# Side-chain swaps in a minibinder against Tse2

Target, the toxin Tse2 from Pseudomonas aeruginosa: MSYDYEKTSLTLYRAVFKANYDGDVGRYLHPDKELAEAAEVAPLLHPTFDSPNTPGVPARAPDIVAGRDGLYAPDTGGTSVFDRAGVLRRADGDFVIPDGTDIPPDLKVKQDSYNKRLQATHYTIMPAKPMYREVLMGQLDNFVRNAIRRQWEKARGL

Starting minibinder, 65 residues: QFSAKELMIEFEGFLIDHDVERAYEVAIIAINEGFDEDVLEVVETLTEDEFRELREKLLRELRRR

Computed backbone of the complex, before any changes:
């Protein structure tokens, strides 16, 4: 393959709330070799596509909103990550996207603002071009696989 | 029927989104459910100018209880 992927220039952290997922996502807080080789991964980097409907609590906007054409475009939202671990105290832990992780070419990682309260810089993982939800989900899952592989490379000194 | 953890996750989420109005609403729900110490802990970190009014309003509510 003649095309090289763009890579993350720093380590990024995705807060994990286990209650949001079916199955044992705790493995992703300390991935092992089996996860590094897995074809399917938990949807750890999926944004919310729909507002939760919890009676009596204000509804949060979805993390990303499609246009009238049904496509998710750059700068319409995405998946929140931070440049420091443990930013969200009530999370069960963080999924780590190490520096040097291949960024799928249809995704980009945008630096947003520094958050003084959290003492961390917020980043948004988003589509690099318009795409359907299923394509975005697949690319985000590829990013998870790339991050786990990179964690294993780093653990082996590579 | 809300836990402190659930309400505080939503409160923090609205703060990250800079949605001051909804952050206030969920913080009030948390205070009314008896989670005033959890709310106070976060309120004490609200030092940026954009949160000044929110901080003052929530401190007022916490003193009232």
């Amino acid at each position: 393959m003649s095309y090289d992927y763009e890579k993350t220039s720093l380590t990024l952290y995705r807060a994990v709330f286990k209650a949001n997922y079916d199955g044992d996502v705790g493995r992703y807080l300390h991935p092992d070799k089996e996860l590094a080789e897995a074809a399917e991964v938990a949807p750890l980097l999926h944004p919310t596509f729909d507002s939760p409907n919890t009676p009596g609590v204000p509804a949060r906007a979805p993390d990303i909103v499609a246009g009238r054409d049904g496509l998710y475009a750059p700068d319409t939202g995405g998946t929140s990550v931070f440049d420091r671990a443990g930013v969200l105290r009530r999370a069960d832990g963080d999924f780590v996207i190490p520096d040097g992780t291949d960024i799928p070419p249809d995704l980009k990682v945008k630096q947003d603002s520094y958050n003084k309260r959290l003492q961390a810089t917020h980043y948004t993982i988003m589509p690099a071009k318009p795409m359907y939800r299923e394509v975005l989900m697949g690319q985000l899952d590829n990013f998870v696989r790339n991050a786990i592989r990179r964690q294993w490379e780093k653990a082996r000194g590579l | 029927q809300f836990s402190a953890k659930e309400l505080m996750i939503e409160f923090e989420g609205f703060l990250i989104d800079h949605d001051v109005e909804r952050a206030y609403e969920v913080a009030i729900i948390a205070i009314n459910e008896g989670f005033d110490e959890d709310v106070l802990e976060v309120v004490e970190t609200l030092t940026e100018d954009e949160f000044r009014e929110l901080r003052e309003k929530l401190l007022r509510e916490l003193r009232r209880r």

The site on Tse2 consisted mostly of loops, including T54 to R60, V87 to R90 and K116 to L118. It mixed basic side chains with nonpolar ones such as F17, F82 and L88. All structures and binding effects here came from computation, not measurement.

Each variant was made from the best design so far, called the incumbent, and compared with it. Swaps always refer to binder residues.

## M8E

For the M8E variant, the predicted strength of binding shrank. The swap put a negative charge in place of a flexible, nonpolar side chain on helix 1. Neither the starting design nor the variant could be placed reliably on Tse2, so contacts could not explain the loss.

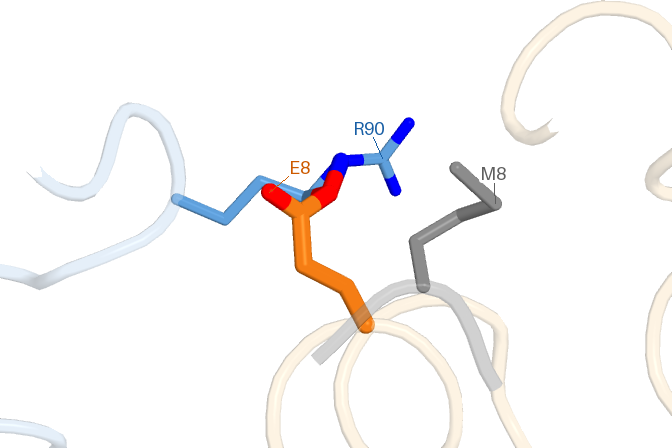
M8E near target R90, with the old side chain in gray, the new one in orange and the target's residues in blue. Dashes in these pictures mark polar contacts in a single prediction; the text counts only contacts that most of the models share.

## I29Q

The I29Q swap hurt modelled binding. Glutamine made a hydrophobic position on helix 2 polar. That may have disturbed the binder's own packing, but the complex remained too uncertain to tell.

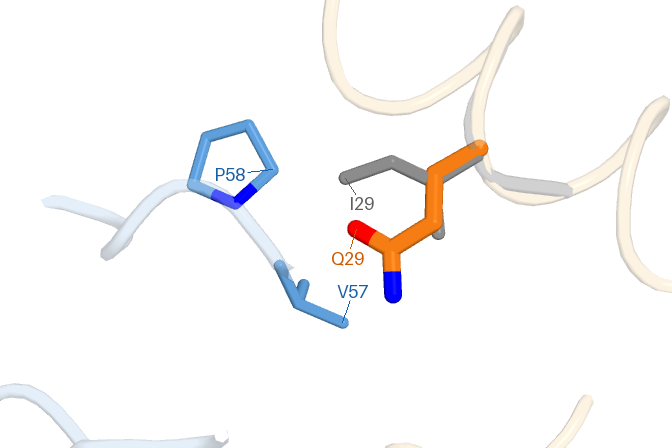
I29Q with target V57 and P58, the old binder superimposed on the new pose.

## L15Q

Bearing L15Q, the binder was predicted to bind Tse2 with about unchanged strength. Trading leucine for a polar amide on helix 1 left the binding mode unresolved, and the starting design stayed the incumbent.

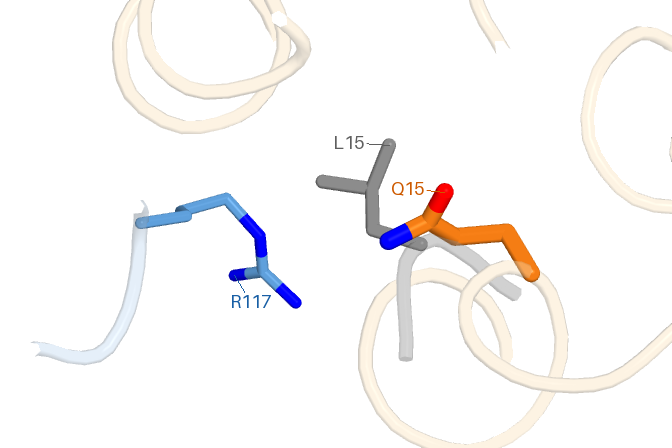
L15Q beside target R117.

## K5E/I16M/D17W

Computed binding strength for K5E/I16M/D17W seemed lower than for the incumbent. On helix 1, the swaps reversed a charge, replaced a branched side chain with a flexible one and exchanged an acid for a large aromatic ring. No dependable interface emerged, and no single swap could be blamed.

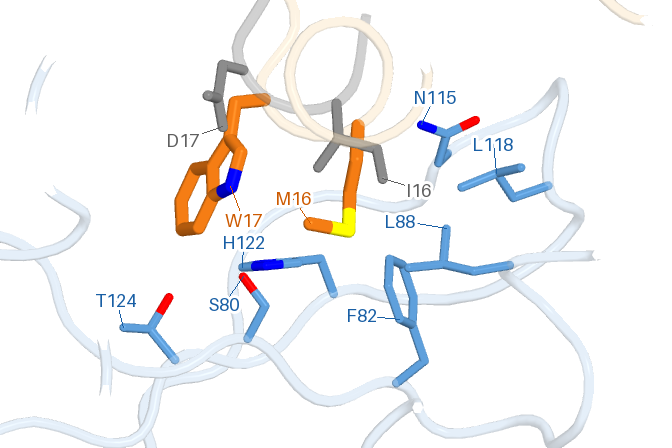
I16M and D17W among target residues including F82, L88, L118 and H122.

## T45W

With T45W, predicted affinity was lowered relative to the incumbent. A bulky indole replaced a small hydroxyl-bearing side chain on helix 3. The binder's placement was still uncertain, leaving the cause open.

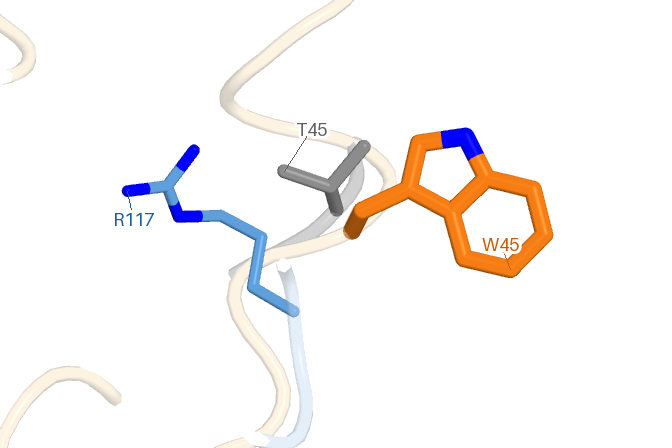
T45W beside target R117.

## E10M/E12D/I16H

For E10M/E12D/I16H, modelled binding weakened. Helix 1 lost one acid, had another shortened and took a polar ring in place of isoleucine. There were no trustworthy contacts to help separate these effects.

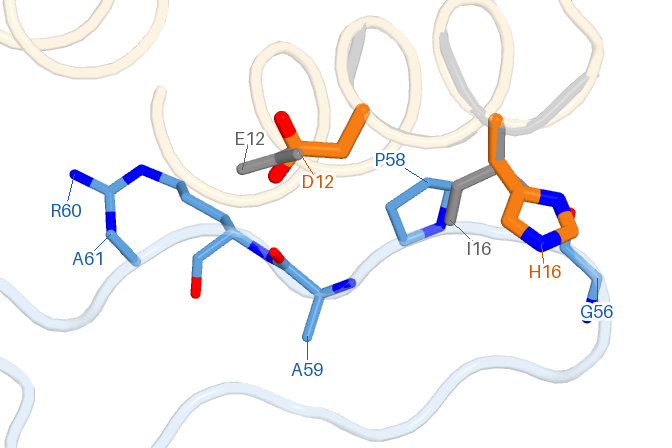
E12D and I16H with target residues including P58, A59 and R60, the old binder superimposed on the new pose.

## T45D

The T45D swap hurt predicted binding. An acid might seem suited to an arginine-rich surface, but this one produced no settled complex. Aspartate's poor fit in helices was one possible reason.

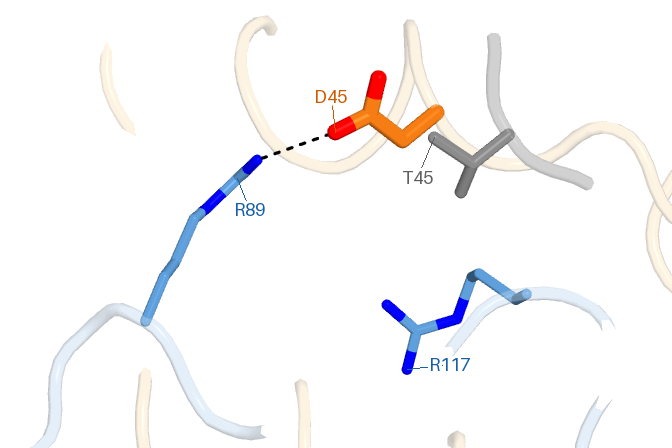
T45D with target R89 and R117.

## E10P

Carrying E10P, the binder was expected to bind about as strongly as the incumbent. Where E10 had no reliable placement, P10 rested against target V135, G138 and Q139, outside the site described above. Proline tends to disrupt helices, which may have offset the new packing. The swap was not kept.

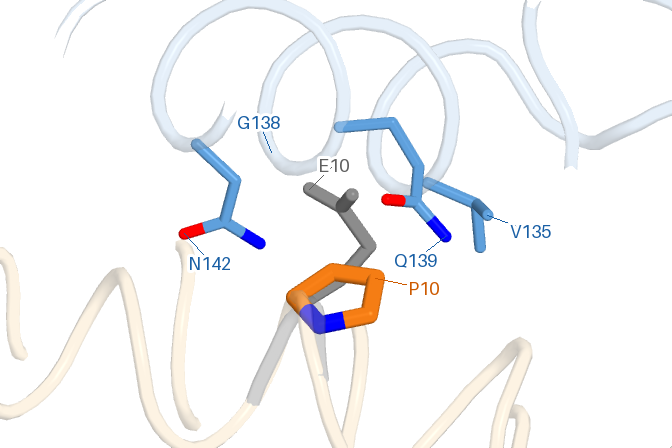
E10P with target V135, G138, Q139 and N142, the old binder superimposed on the new pose.

## F2H/L46I/E48D

Computed binding strength for F2H/L46I/E48D seemed higher than for the incumbent. With these loop swaps, the binder took up a defined position at the site. Its H2 hydrogen-bonded to the backbone of target P55, a bond the phenylalanine side chain could not make, and lay against target V57. Binder I46 grazed target R117, while D48 grazed target K116 and R117.

The swaps came together, so none could take the credit alone. All three were carried forward.

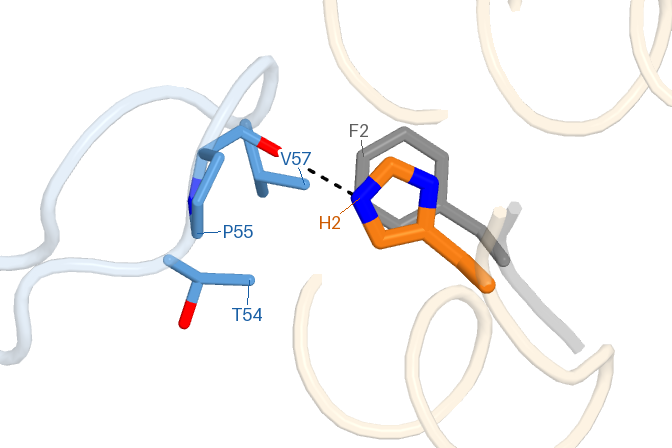
F2H with target T54, P55 and V57.

## T47V

With T47V, predicted affinity was raised. In the binder's loop, T47 had only brushed target K116 and R117, whereas V47 packed against K116. Valine resembles threonine with a methyl in place of the hydroxyl, so it probably suited the hydrocarbon stem of the lysine better. Although binder I16 lost its contact with target F82, this variant became the incumbent.

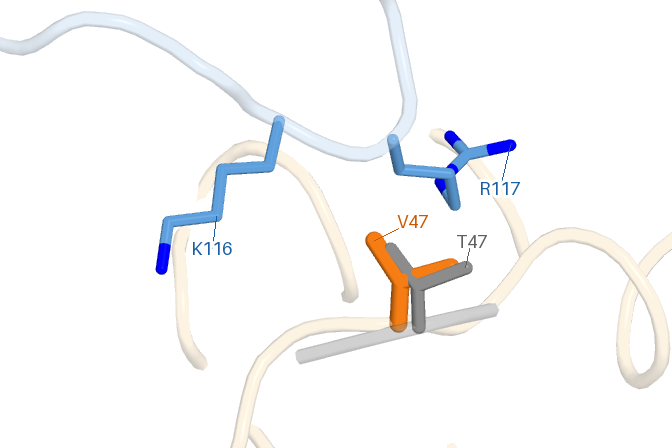
T47V with target K116 and R117.

## G13L

For G13L, the modelled strength of binding grew greatly. On helix 1, G13 had made a backbone hydrogen bond to target R60, and L13 instead laid its side chain against that arginine. Its neighbours gained packing too: binder E12 with target L88, binder F14 with target A59, and binder I16 once more with target F82.

Leucine probably filled space that glycine had left empty, and its preference for helices may have steadied the whole segment. The swap was carried forward.

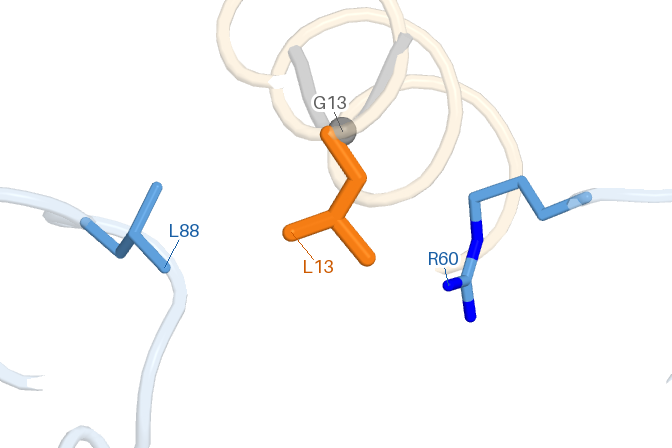
G13L with target R60 and L88.

## T45Q

The T45Q swap hurt computed binding. Binder T45 had both packed against target R117 and hydrogen-bonded to it, but Q45 kept only the packing. Binder L15 also lost touch with R117. New contacts from binder H2, E10 and V42 to target G56, V57 and R117, respectively, did not compensate.

Together with the earlier tryptophan and aspartate results, this suggested that the position favored a small, neutral hydrogen-bonding side chain. T45 stayed.

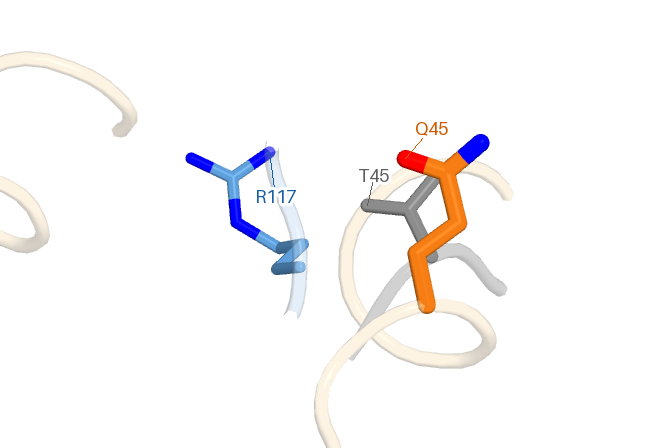
T45Q beside target R117.

## E12D

Bearing E12D, the binder was predicted to bind Tse2 less strongly. Like E12, the shorter acid on helix 1 touched target L88 and formed salt bridges with target R90 and R117. The losses lay elsewhere: binder D38 gave up its salt bridge to target R90, and binder D48 left target K116, although binder H2 gained contact with target G56.

Reaching both arginines with a shorter side chain may have shifted the interface at the expense of other contacts. E12 was retained.

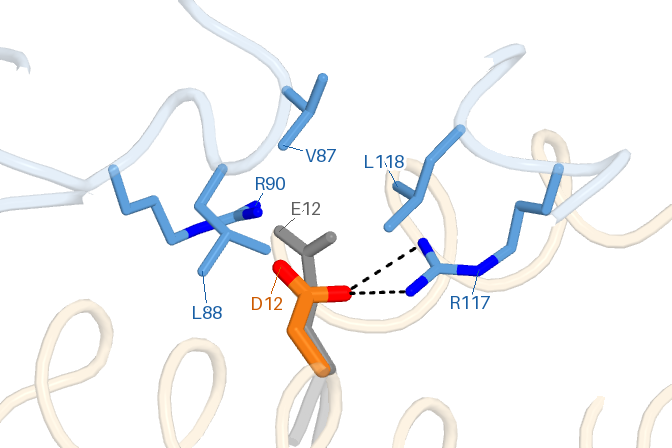
E12D among target V87, L88, R90, R117 and L118.

## K5E/M8W/F14N

Modelled binding strength for K5E/M8W/F14N seemed level with the incumbent. On helix 1, W8 spread across target F17, L88, R89 and R90, where M8 had reached only R90. E5, however, lost the lysine's salt bridge to target D92 and merely skimmed target F17 and R90. N14 kept contact with target R60 but not with P58 or A59.

Elsewhere, binder R22 gained a hydrogen bond to the backbone of target A59, and binder V26 and D38 gained packing with target P58 and R90, respectively. Salt bridges from binder E12 to target R90 and from binder E41 to target R89 disappeared. Gains and losses plausibly cancelled, and the incumbent stood.

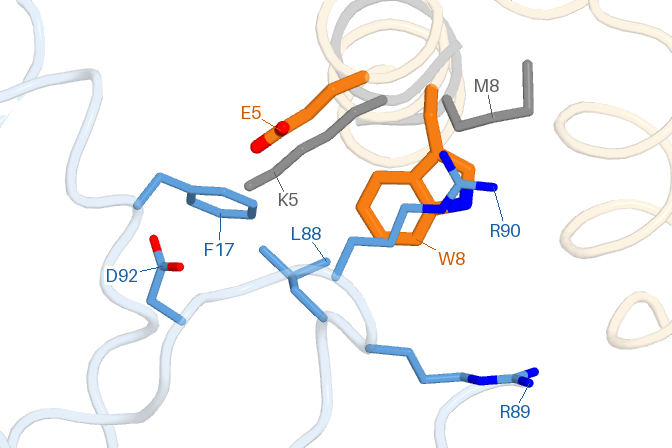
M8W and K5E with target F17, L88, R89, R90 and D92.

## I9V

With I9V, predicted affinity was neither clearly raised nor lowered. The smaller side chain on helix 1 still met target F17 and R90, suggesting that isoleucine's extra carbon mattered little. Added contacts from binder H2 to target G56 and from binder E10 to target V57 brought no evident benefit, and I9 stayed.

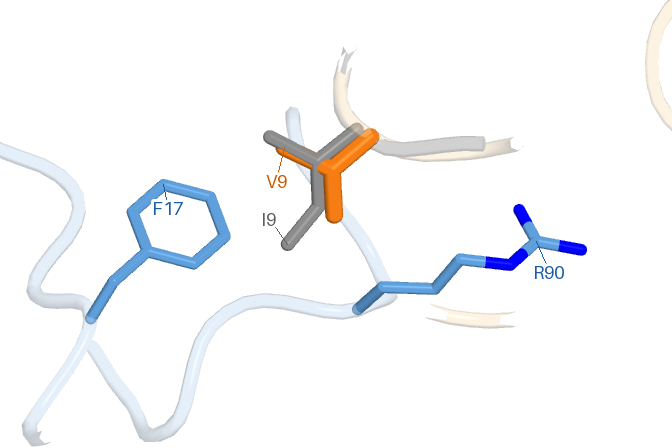
I9V with target F17 and R90.

## D48E

For D48E, the computed strength of binding persisted. Binder D48 had leaned on target K116, while the longer glutamate lay against target R117 and hydrogen-bonded to its backbone. Binder H2 and V26 also picked up target G56 and P58, respectively.

This swap restored the starting residue, so the earlier E48D appeared dispensable, at least in this background. The incumbent kept D48.

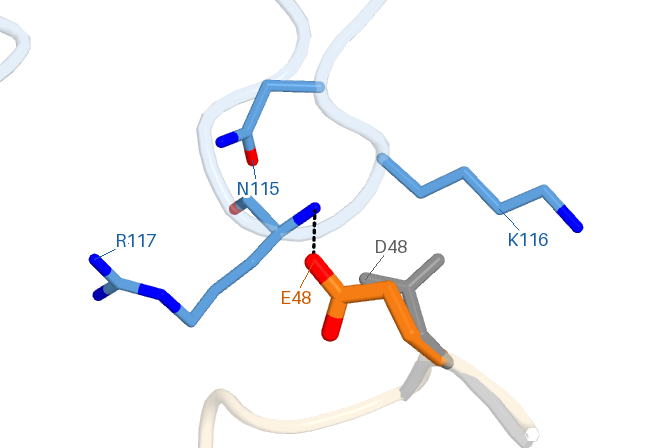
D48E with target N115, K116 and R117.

## K5H/M8E/T45E

The K5H/M8E/T45E swaps hurt predicted binding severely, and the binder no longer had a reliable position on Tse2. In the incumbent, K5 had formed a salt bridge with target D92, K5 and M8 had packed against target R90, and T45 had hydrogen-bonded to target R117.

Disturbing helices 1 and 3 together probably removed too much support. M8E and other swaps at position 45 had already fared worse alone, but each swap's share here was unknown. None was kept.

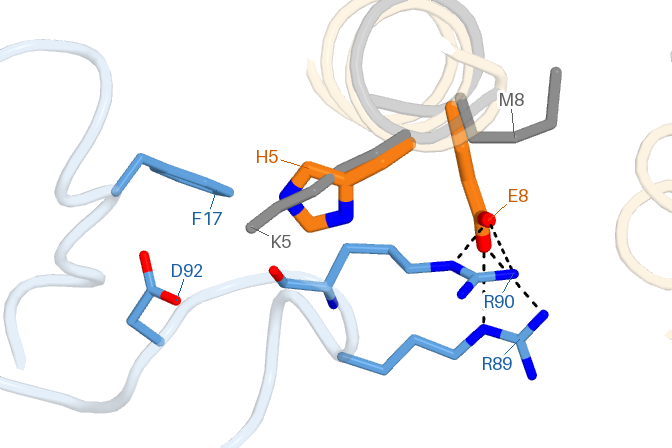
K5H and M8E with target F17, R89, R90 and D92.

## H2P

Bearing H2P, the binder was expected to bind with about unchanged strength. Proline kept the contact with target V57 but lost the hydrogen bond to target P55, suggesting that this bond was not essential.

Binder E10, E12 and V26 gained packing with target V57, R117 and P58, respectively. Meanwhile, binder K5 lost its salt bridge to target D92, binder F14 left target A59, and binder R22 left target P58. The swap was not adopted.

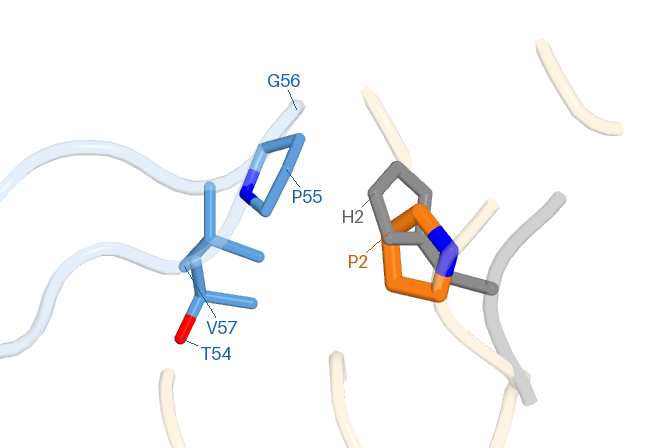
H2P with target T54, P55, G56 and V57.

## The final design

The best design carried F2H/G13L/L46I/T47V/E48D. Its predicted binding was far better than that of the starting design, and its interface was modelled with moderate confidence.

Final sequence: QHSAKELMIEFELFLIDHDVERAYEVAIIAINEGFDEDVLEVVETIVDDEFRELREKLLRELRRR

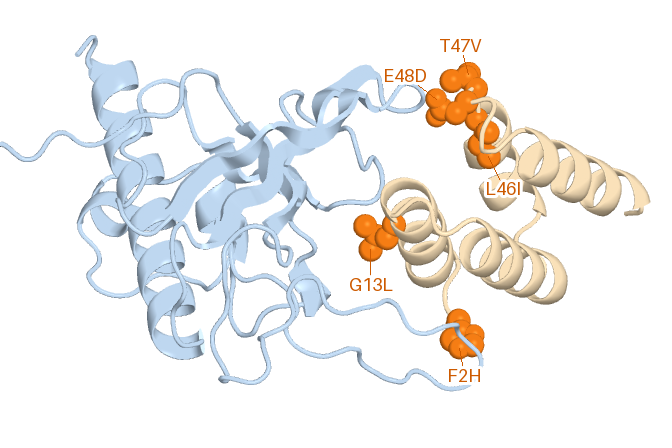
The whole final complex, with Tse2 in pale blue, the binder in pale orange and the side chains that differ from the start as orange spheres.

## What Tse2 wanted from a binder

The predictions favored nonpolar packing against the target's long basic side chains. The clearest cases were leucine at binder position 13, against target R60, and valine at 47, against target K116. Binder M8, I9, F14, L15 and I16 extended the hydrophobic face of helix 1, although their individual worth was less clear.

Acids complemented that packing in the model: binder E10 paired with target R60, E12 with target R90 and R117, D38 with target R90, and E41 with target R89 and R90. Position 12 favored glutamate's reach, and position 45 favored threonine, which hydrogen-bonded to target R117. There was latitude for histidine or proline at 2, isoleucine or valine at 9, and either acid at 48.

The predictions argued against glycine at 13, aspartate at 12, glutamate at 8, and larger or acidic residues at 45. Even on this arginine-rich site, adding negative charge was no substitute for a side chain that fitted.